# Designing a nanobody against a MarR-type helix-turn-helix protein

How does a binder hold on to a surface that mixes nonpolar side chains, exposed backbone and charges of both signs? Covering the nonpolar parts is generally favorable, but any polar group that loses its water needs a new partner. This is the problem posed by a site on an HTH marR-type domain-containing protein from Actinomycetes.

Target sequence: MTPTTPGTRSKSDLDLADTLGHELVRLVRLVNRAKSQVSKQGPDGIERAAYAILFCLIHVGPQRTSKLAEFLHSEISTISRQSSSLVQHGLVERLADPEDGRACLLAPTAEGLRVFEENRKQRNQWLAEVLGDWSDDDRKTLNSLFHRLNDDLEKTSPQFADPASASKAKGA

Starting nanobody: QLQLVESGGGLVQAGGSLRLSCTASGSALMMGWFRQGPGKEREFVAVIFVNVGVAYYVDSVKGRFTISRDNAKNTLYLQMNSLKSEDTAVYYCAARKPGGSEFDYWGKGTRVTVSS

Structure prediction before any mutation:
């Protein structure tokens, strides 16, 4: 078994990549369609797009707005506006950075964490229904393959690396 | 593989105090305490973002329980004051690494019994 030579890919490798690429584009379109079909503001008056900041903070921990902008691939002005809305609604708070007291971190509040957990439970119920006819083995295989793909993307494409990993790599 | 070892459980009278400890074998983004009472589902008690010390509590323990961390010893604490019989449970230390959405690492638990 010869290893694949970088820089030259077989036609069958490219055909498989095309098939996967189509499914990834379709998945992104389906996710984006779900986000655009939700009203700009939910029942709580918060722009739906702003919840990405809250979920990111829970996922990677308290962060500065500049790092959130990097991670979410958004303009700092957009992150600043959306985070201010989350603060006004009590889902996020501003804290002094313990490593640099002149800087400000955003962190979820207890209410923000509760809202995240409620959304996570609802998403999990929805996913369980979508995959309801799948075997346990197929569900586990899907999860492991997504995990592996995400790891490979973060390793080989620095634009996908999370802010914590990118910051650690720079500090070395 | 992150390993978590709890200690400090025991029998205590209502109104008393107890301090739980959890030693971690490595780093985590978030750590916390969950509990499971007899015949009940496991429930959130307190969690903390380890690097900045921001803590969160279930309403029933606010003002009575305090979560804290000694980063030098890689040890999580839960100070439990004004204990009530409904606090009787097995208490589990749990941890979540960056990038995860679930608490995937759990200790074996330590039993707390509050007698009236």
């Amino acid at each position: 078994m010869t290893p694949t030579t970088p820089g030259t890919r077989s036609k069958s490798d490219l055909d498989l990549a095309d098939t996967l690429g189509h499914e990834l584009v379709r998945l992104v379109r389906l996710v984006n369609r779900a986000k655009s079909q939700v009203s700009k503001q939910g029942p709580d008056g918060i722009e739906r797009a702003a919840y990405a900041i809250l979920f990111c903070l829970i996922h990677v921990g308290p962060q500065r707005t500049s790092k959130l902008a990097e991670f979410l691939h958004s303009e700092i002005s957009t992150i600043s506006r959306q985070s201010s809305s989350l603060v006004q609604h009590g889902l996020v708070e501003r804290l002094a950075d313990p490593e640099d007291g002149r800087a400000c971190l955003l962190a979820p509040t207890a209410e923000g964490l509760r809202v995240f957990e409620e959304n996570r439970k609802q998403r999990n119920q929805w996913l369980a229904e979508v995959l309801g006819d799948w075997s346990d083995d197929d569900r586990k295989t899907l999860n492991s393959l997504f995990h592996r793909l995400n790891d490979d993307l973060e390793k080989t494409s620095p634009q996908f690396a999370d802010p914590a990993s990118a910051s650690k790599a720079k500090g070395a | 593989q992150l390993q978590l070892v709890e200690s400090g459980g025991g029998l205590v009278q209502a109104g008393g105090s107890l301090r739980l400890s959890c030693t971690a074998s490595g780093s985590a983004l978030m750590m916390g305490w969950f509990r499971q009472g007899p015949g009940k589902e496991r429930e959130f008690v307190a969690v903390i973002f380890v690097n900045v010390g921001v803590a969160y509590y279930v309403d029933s323990v606010k003002g009575r329980f305090t979560i804290s961390r000694d980063n030098a010893k890689n040890t999580l604490y839960l100070q439990m004051n004004s204990l009530k019989s409904e606090d009787t449970a097995v208490y589990y230390c749990a941890a979540r690494k960056p990038g995860g959405s679930e608490f995937d690492y759990w200790g074996k638990g330590t039993r707390v019994t509050v007698s009236s």

All structures here are modeled, so every effect on binding is a prediction rather than a measurement. Numbering runs sequentially along each chain, not by an antibody scheme.

At the start, binder L29, F49 and V52 lie along target V60, G61 and P62, while binder Y56 covers target P108, T109, A110 and L113. Binder R96 hydrogen-bonds to the backbone of target I58, and binder E102 pairs with target R120. Each trial edits the baseline, meaning the best design so far.

## Trial 1: L29G/V54F

Q: What happens when binder L29 loses its side chain and V54 becomes aromatic?

A: L29G/V54F is a large predicted loss. In the baseline, L29 rests on target V60 and G61, and V54 on target L95. The variant cannot be placed reliably. Lost packing or a crowded ring could be responsible, but the effects cannot be separated.

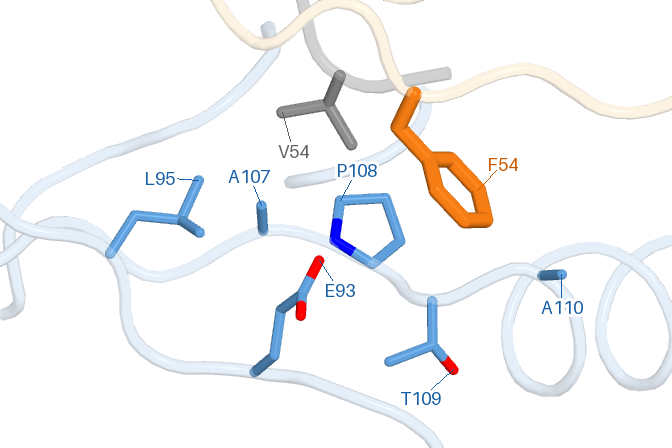
V54F near target E93, L95 and A107, with the old side chain gray, the new one orange and target residues blue. The close-ups each come from a single predicted structure, whose polar contacts are dashed; the text goes by what most predictions agree on, which may be fewer bonds.

## Trial 2: S101W

Q: How does a bulky tryptophan compare with serine at binder position 101?

A: S101W is predicted to stabilize the complex and joins the baseline. Serine only grazes target R120, whereas tryptophan lies against the target's helical residues H59 and F116. The added buried surface seems to outweigh the loss of a backbone hydrogen bond between binder G99 and target H59.

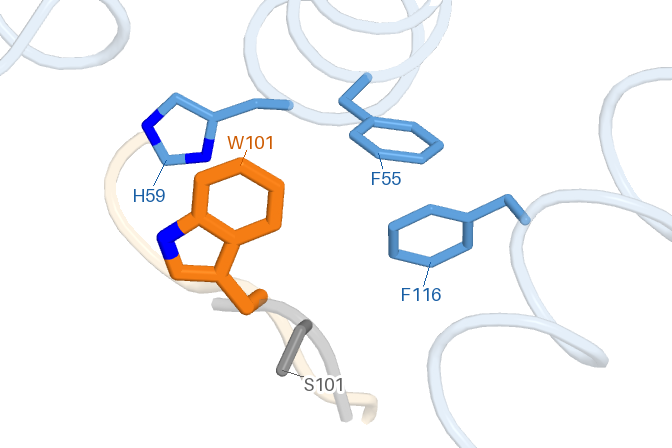
S101W with target F55, H59 and F116.

## Trial 3: Y56M

Q: What follows when flexible methionine replaces binder Y56?

A: Y56M underperforms badly in silico. Methionine still reaches target T109 and A110, but gives up packing against P108 and L113 and the hydrogen bond to the P108 backbone. New contacts from binder F44, R96 and W101, to target A110, I58 and F55 respectively, apparently do not compensate.

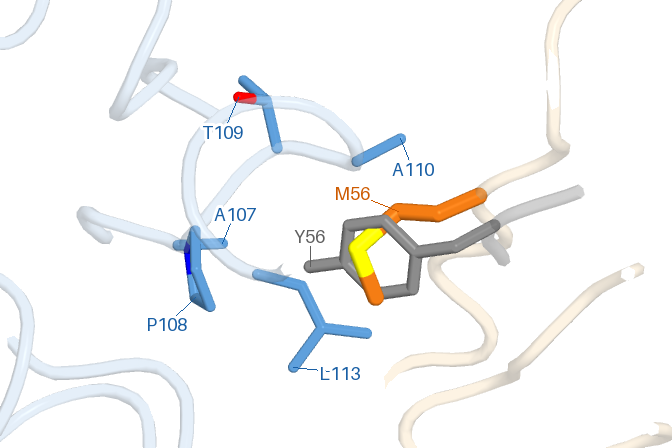
Y56M with target P108, T109, A110 and L113.

## Trial 4: Y56F

Q: What if binder Y56 keeps its ring and sheds only the hydroxyl?

A: Y56F is predicted to bind far more weakly, with no dependable pose. Phenylalanine could in principle cover the same surface, but its side chain cannot hydrogen-bond to the backbone of target P108. This suggests that the hydroxyl helps fix the binder in place.

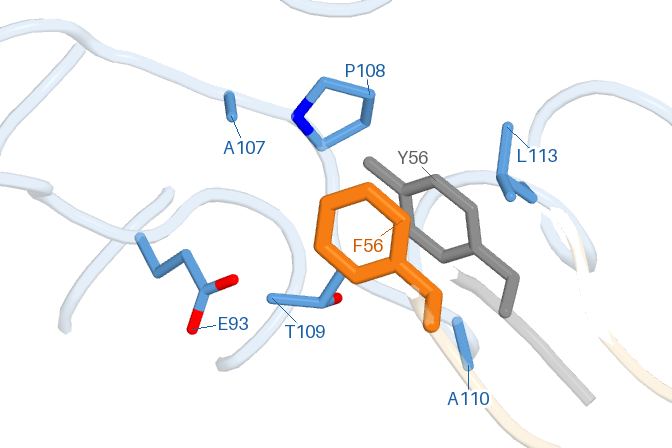
Y56F beside target P108, A110 and L113.

## Trial 5: R96H/G100S

Q: How does the binder fare with histidine at 96 and serine at 100?

A: R96H/G100S is expected to hurt greatly, and its placement is uncertain. In the baseline, R96 hydrogen-bonds to the backbone of target I58 and H59, and G100 brushes H59. Histidine may lack the reach, or serine may restrict a loop shape that glycine allows.

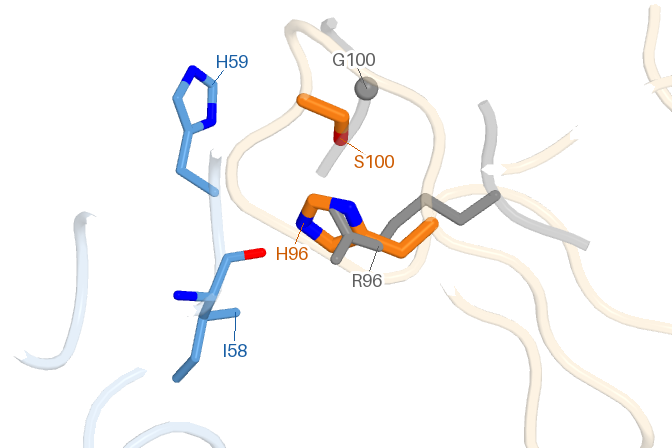
R96H/G100S with target I58 and H59.

## Trial 6: F49V/E102Y

Q: What comes of a smaller side chain at binder 49 and an uncharged ring at 102?

A: F49V/E102Y is predicted to destabilize the complex severely. It removes both the ring lying on target G61, P62 and P108 and the charge paired with target R120. No trustworthy pose emerges, and either removal could explain that.

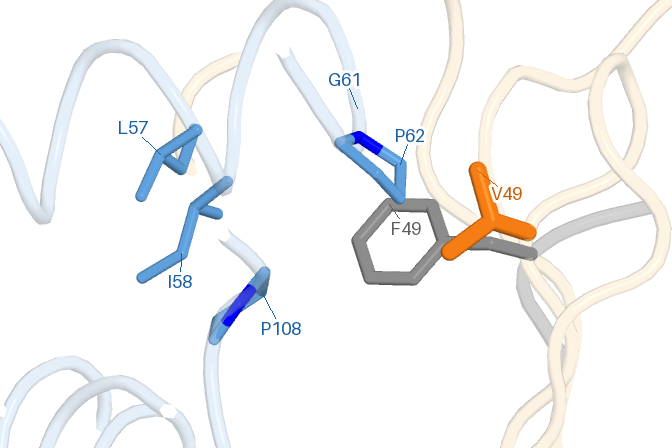
F49V with target G61, P62 and P108.

## Trial 7: F49R

Q: How does a long, positive side chain do in place of binder F49?

A: F49R brings a large predicted loss and no reliable pose. Target G61, P62 and P108 offer a largely nonpolar loop surface, which probably suits a phenyl ring better than a charge that is costly to strip of water.

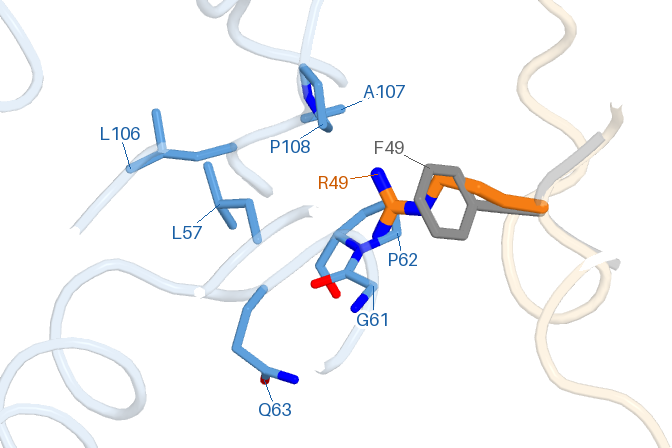
F49R, laid onto the earlier design's pose, with target G61, P62 and P108.

## Trial 8: Y56D

Q: What does a short acid do at binder position 56?

A: Y56D falls far behind the baseline in silico, leaving the binding geometry unresolved. Aspartate has no ring to spread across target P108 and L113, and its carboxylate cannot donate a hydrogen bond to a backbone carbonyl. Both shortcomings probably count.

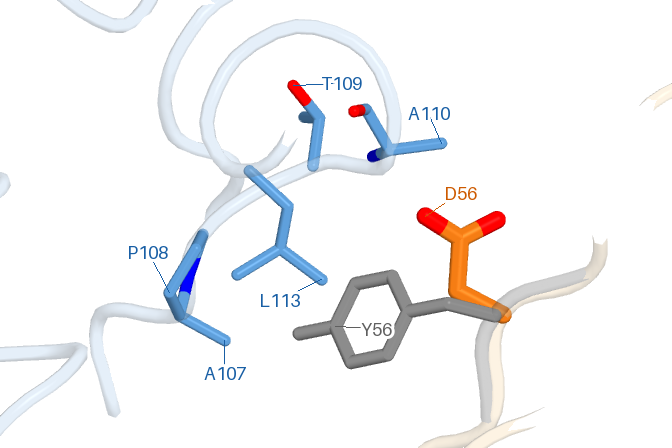
Y56D, overlaid on the earlier design's pose, with target P108, A110 and L113.

## Trial 9: Y56T

Q: Threonine also carries a hydroxyl, so how does it compare with binder Y56?

A: Much weaker binding is predicted for Y56T, with no settled pose. Threonine holds its hydroxyl close to the main chain, probably too far from target P108 to reproduce tyrosine's bond.

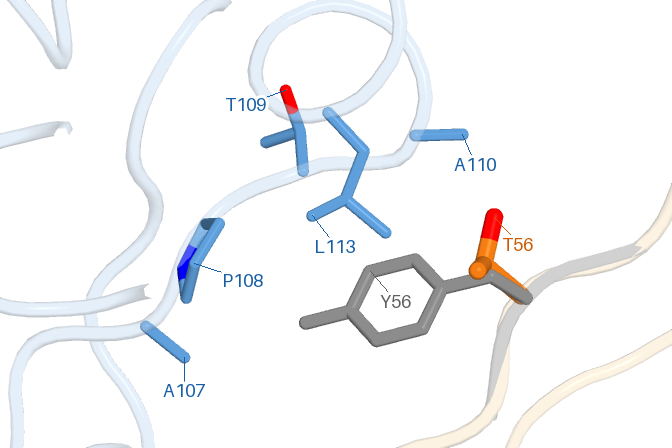
Y56T, placed on the earlier design's pose, with target P108, T109 and A110.

## Trial 10: R96N/W101L

Q: What happens with asparagine at binder 96 and leucine at 101?

A: R96N/W101L underperforms by a wide margin in silico, and its contacts cannot be read with confidence. Asparagine may fall short of the backbone of target I58 and H59, while leucine offers less surface to target H59 and F116. Neither edit can be singled out.

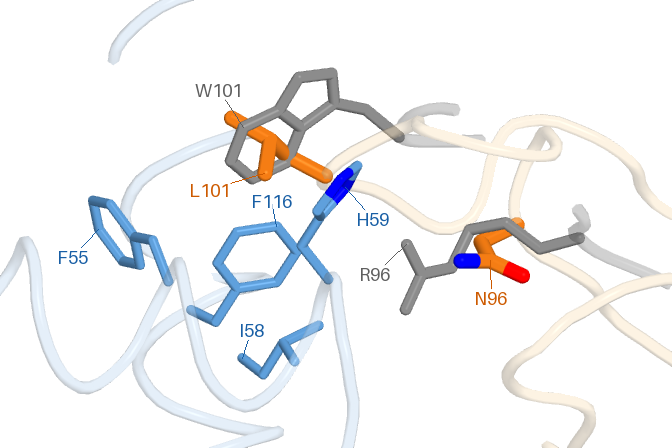
R96N/W101L with target F55, I58, H59 and F116.

## Trial 11: E102D

Q: What is the effect of shortening the acid at binder 102 by one carbon?

A: E102D is predicted to bind more tightly and is carried forward with S101W. Both acids form a salt bridge with R120 on a target helix, so the contacts do not explain the gain. The shorter side chain may simply give up less freedom on pairing.

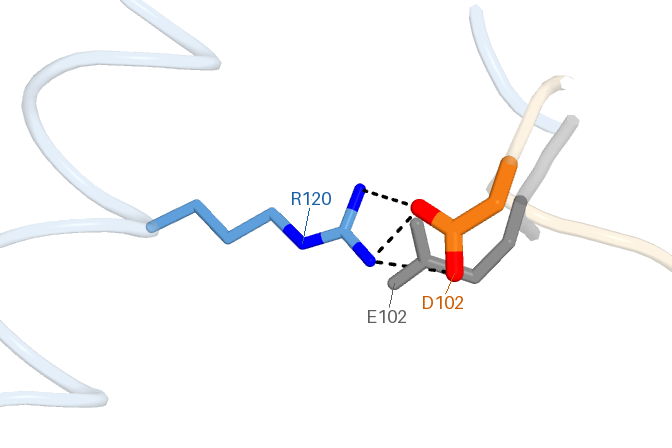
E102D with target R120.

## Trial 12: F49I

Q: How does nonpolar, branched isoleucine compare with binder F49?

A: A large predicted loss follows F49I, and the binder finds no convincing position. Nonpolar character alone appears insufficient here. A flat ring can lie against target G61 and the rings of P62 and P108 in a way that a branched chain probably cannot.

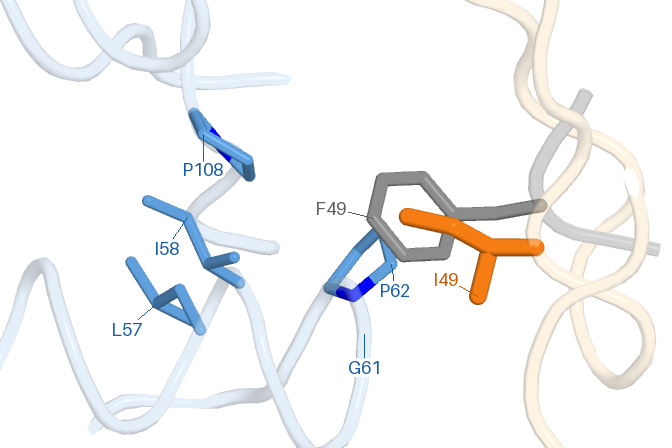
F49I beside target G61, P62 and P108.

## Trial 13: V54H/G99P

Q: What results from histidine at binder 54 together with proline at 99?

A: V54H/G99P is expected to help, and both edits enter the baseline. Valine by now only skims the target, whereas histidine sits against the target's strand residues E93 and L95 and hydrogen-bonds to E93. Proline, like glycine before it, makes only glancing contact, though it may stiffen the loop. Binder W101 also gains contact with target I58. The credit cannot be divided between the edits.

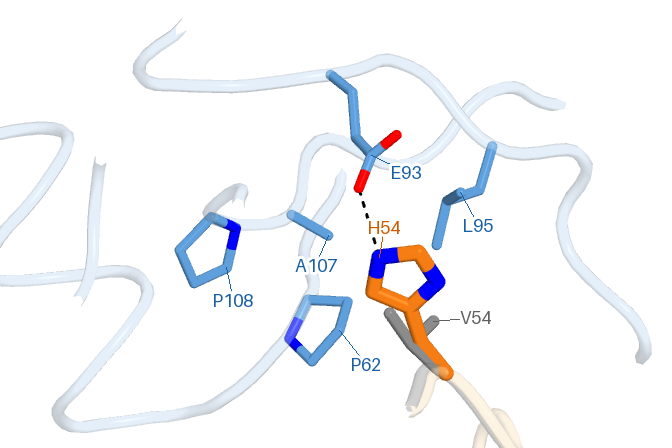
V54H with target P62, E93 and L95.

## Trial 14: H54R

Q: What changes when binder 54 carries a full positive charge?

A: H54R is about neutral in silico, so histidine stays. Arginine forms a salt bridge with target E93 and keeps the contact with L95. The cost of desolvating and ordering this long side chain may offset the attraction.

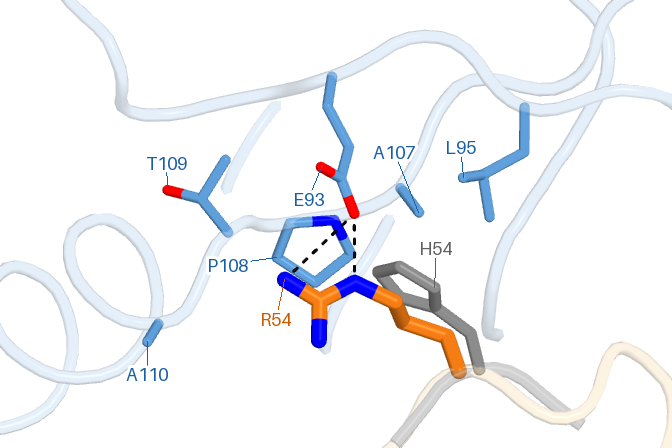
H54R with target E93 and L95.

## Trial 15: L29N/D102Y

Q: How does the design respond to an amide at binder 29 and tyrosine at 102?

A: L29N/D102Y is predicted to destabilize the complex greatly and yields no credible pose. The leucine against target V60 turns polar, and the acid paired with target R120 disappears. As in trial 6, tyrosine at 102 comes with another edit, so its own cost is unknown.

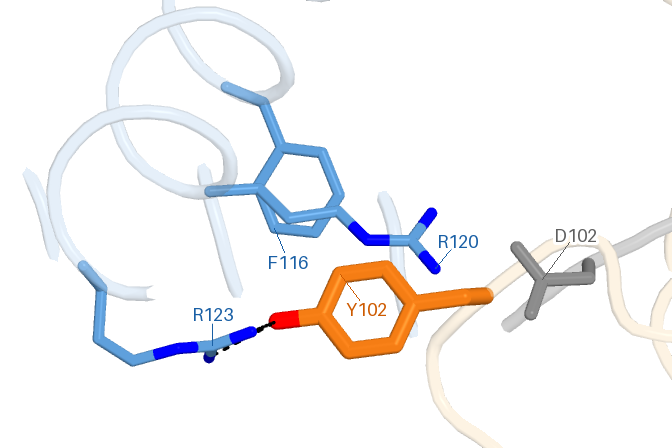
D102Y with target F116, R120 and R123.

## Trial 16: F49Y

Q: What does adding a hydroxyl to binder F49 do?

A: F49Y leaves predicted binding about the same, and the baseline keeps phenylalanine. The ring still covers target G61, P62 and P108, which supports the idea that aromatic shape matters here. A new hydrogen bond to the backbone of target I58 may only repay the bonds lost to water.

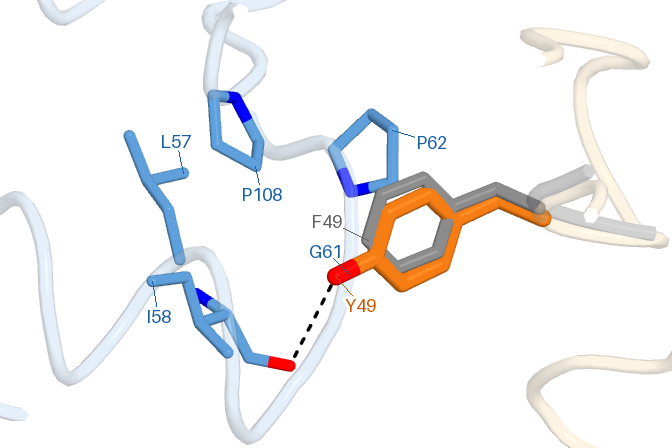
F49Y with target I58, G61, P62 and P108.

## Trial 17: Y56V

Q: How does compact, nonpolar valine fare at binder 56?

A: Y56V is expected to hurt badly. Like methionine, valine retains target T109 and A110 but loses P108, L113 and the backbone hydrogen bond, which is the likely cause. Elsewhere, binder F44 meets target A110 and L113, binder R96 leans on target H59, and binder W101 loses its packing against target I58.

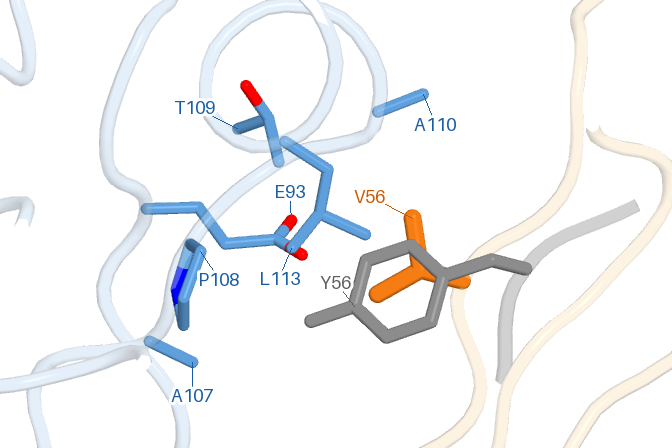
Y56V with target P108, T109, A110 and L113.

## Trial 18: L29Y

Q: What happens when binder L29 grows into tyrosine?

A: L29Y is a large predicted loss, with no well-defined pose. Leucine rests against target V60 at the end of a helix, where a longer, rigid ring with a polar tip may not fit.

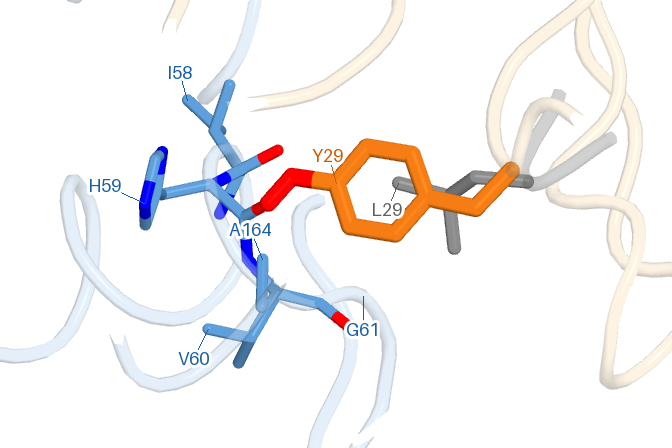
L29Y with target H59, V60 and G61.

## The final design and what the target wants

The best design carries V54H/G99P/S101W/E102D. It far outperforms the starting nanobody in silico, although its modeled interface is only moderately confident.

Final sequence: QLQLVESGGGLVQAGGSLRLSCTASGSALMMGWFRQGPGKEREFVAVIFVNVGHAYYVDSVKGRFTISRDNAKNTLYLQMNSLKSEDTAVYYCAARKPPGWDFDYWGKGTRVTVSS

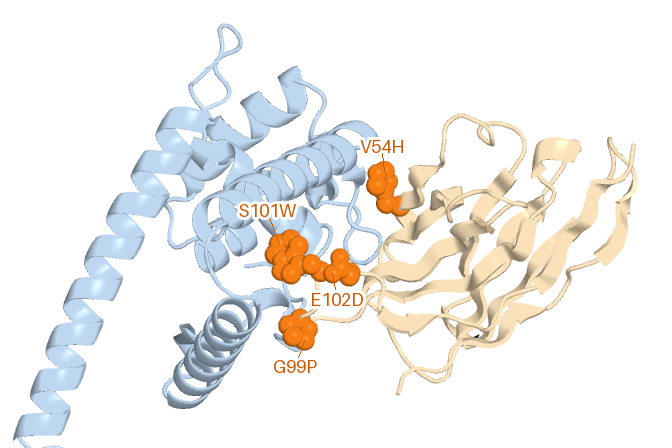
The whole final complex, with the target pale blue, the binder pale orange and the side chains that differ from the start as orange spheres.

The predictions favor an interface carried by aromatic side chains. Binder position 56 calls for tyrosine, which both covers the target patch of P108, T109, A110 and L113 and bonds to the P108 backbone. Position 49 takes phenylalanine or tyrosine against target G61, P62 and P108. Tryptophan is favored at 101, where it finally spans target F55, I58, H59 and F116.

Around these rings, the predictions favor matched polar partners: aspartate over glutamate at binder 102 opposite target R120, and histidine or arginine at 54 opposite target E93. They also support keeping binder L29 against target V60, binder R96 on the backbone of target I58, and proline at binder 99, though the evidence for 96 and 99 comes only from paired edits.

The changes to avoid, by these predictions, are replacing binder Y56 even with phenylalanine, making position 49 aliphatic or charged, and putting tyrosine at 29. Removing the acid at 102 also looks risky. An extra hydrogen bond or salt bridge does not by itself ensure a predicted gain.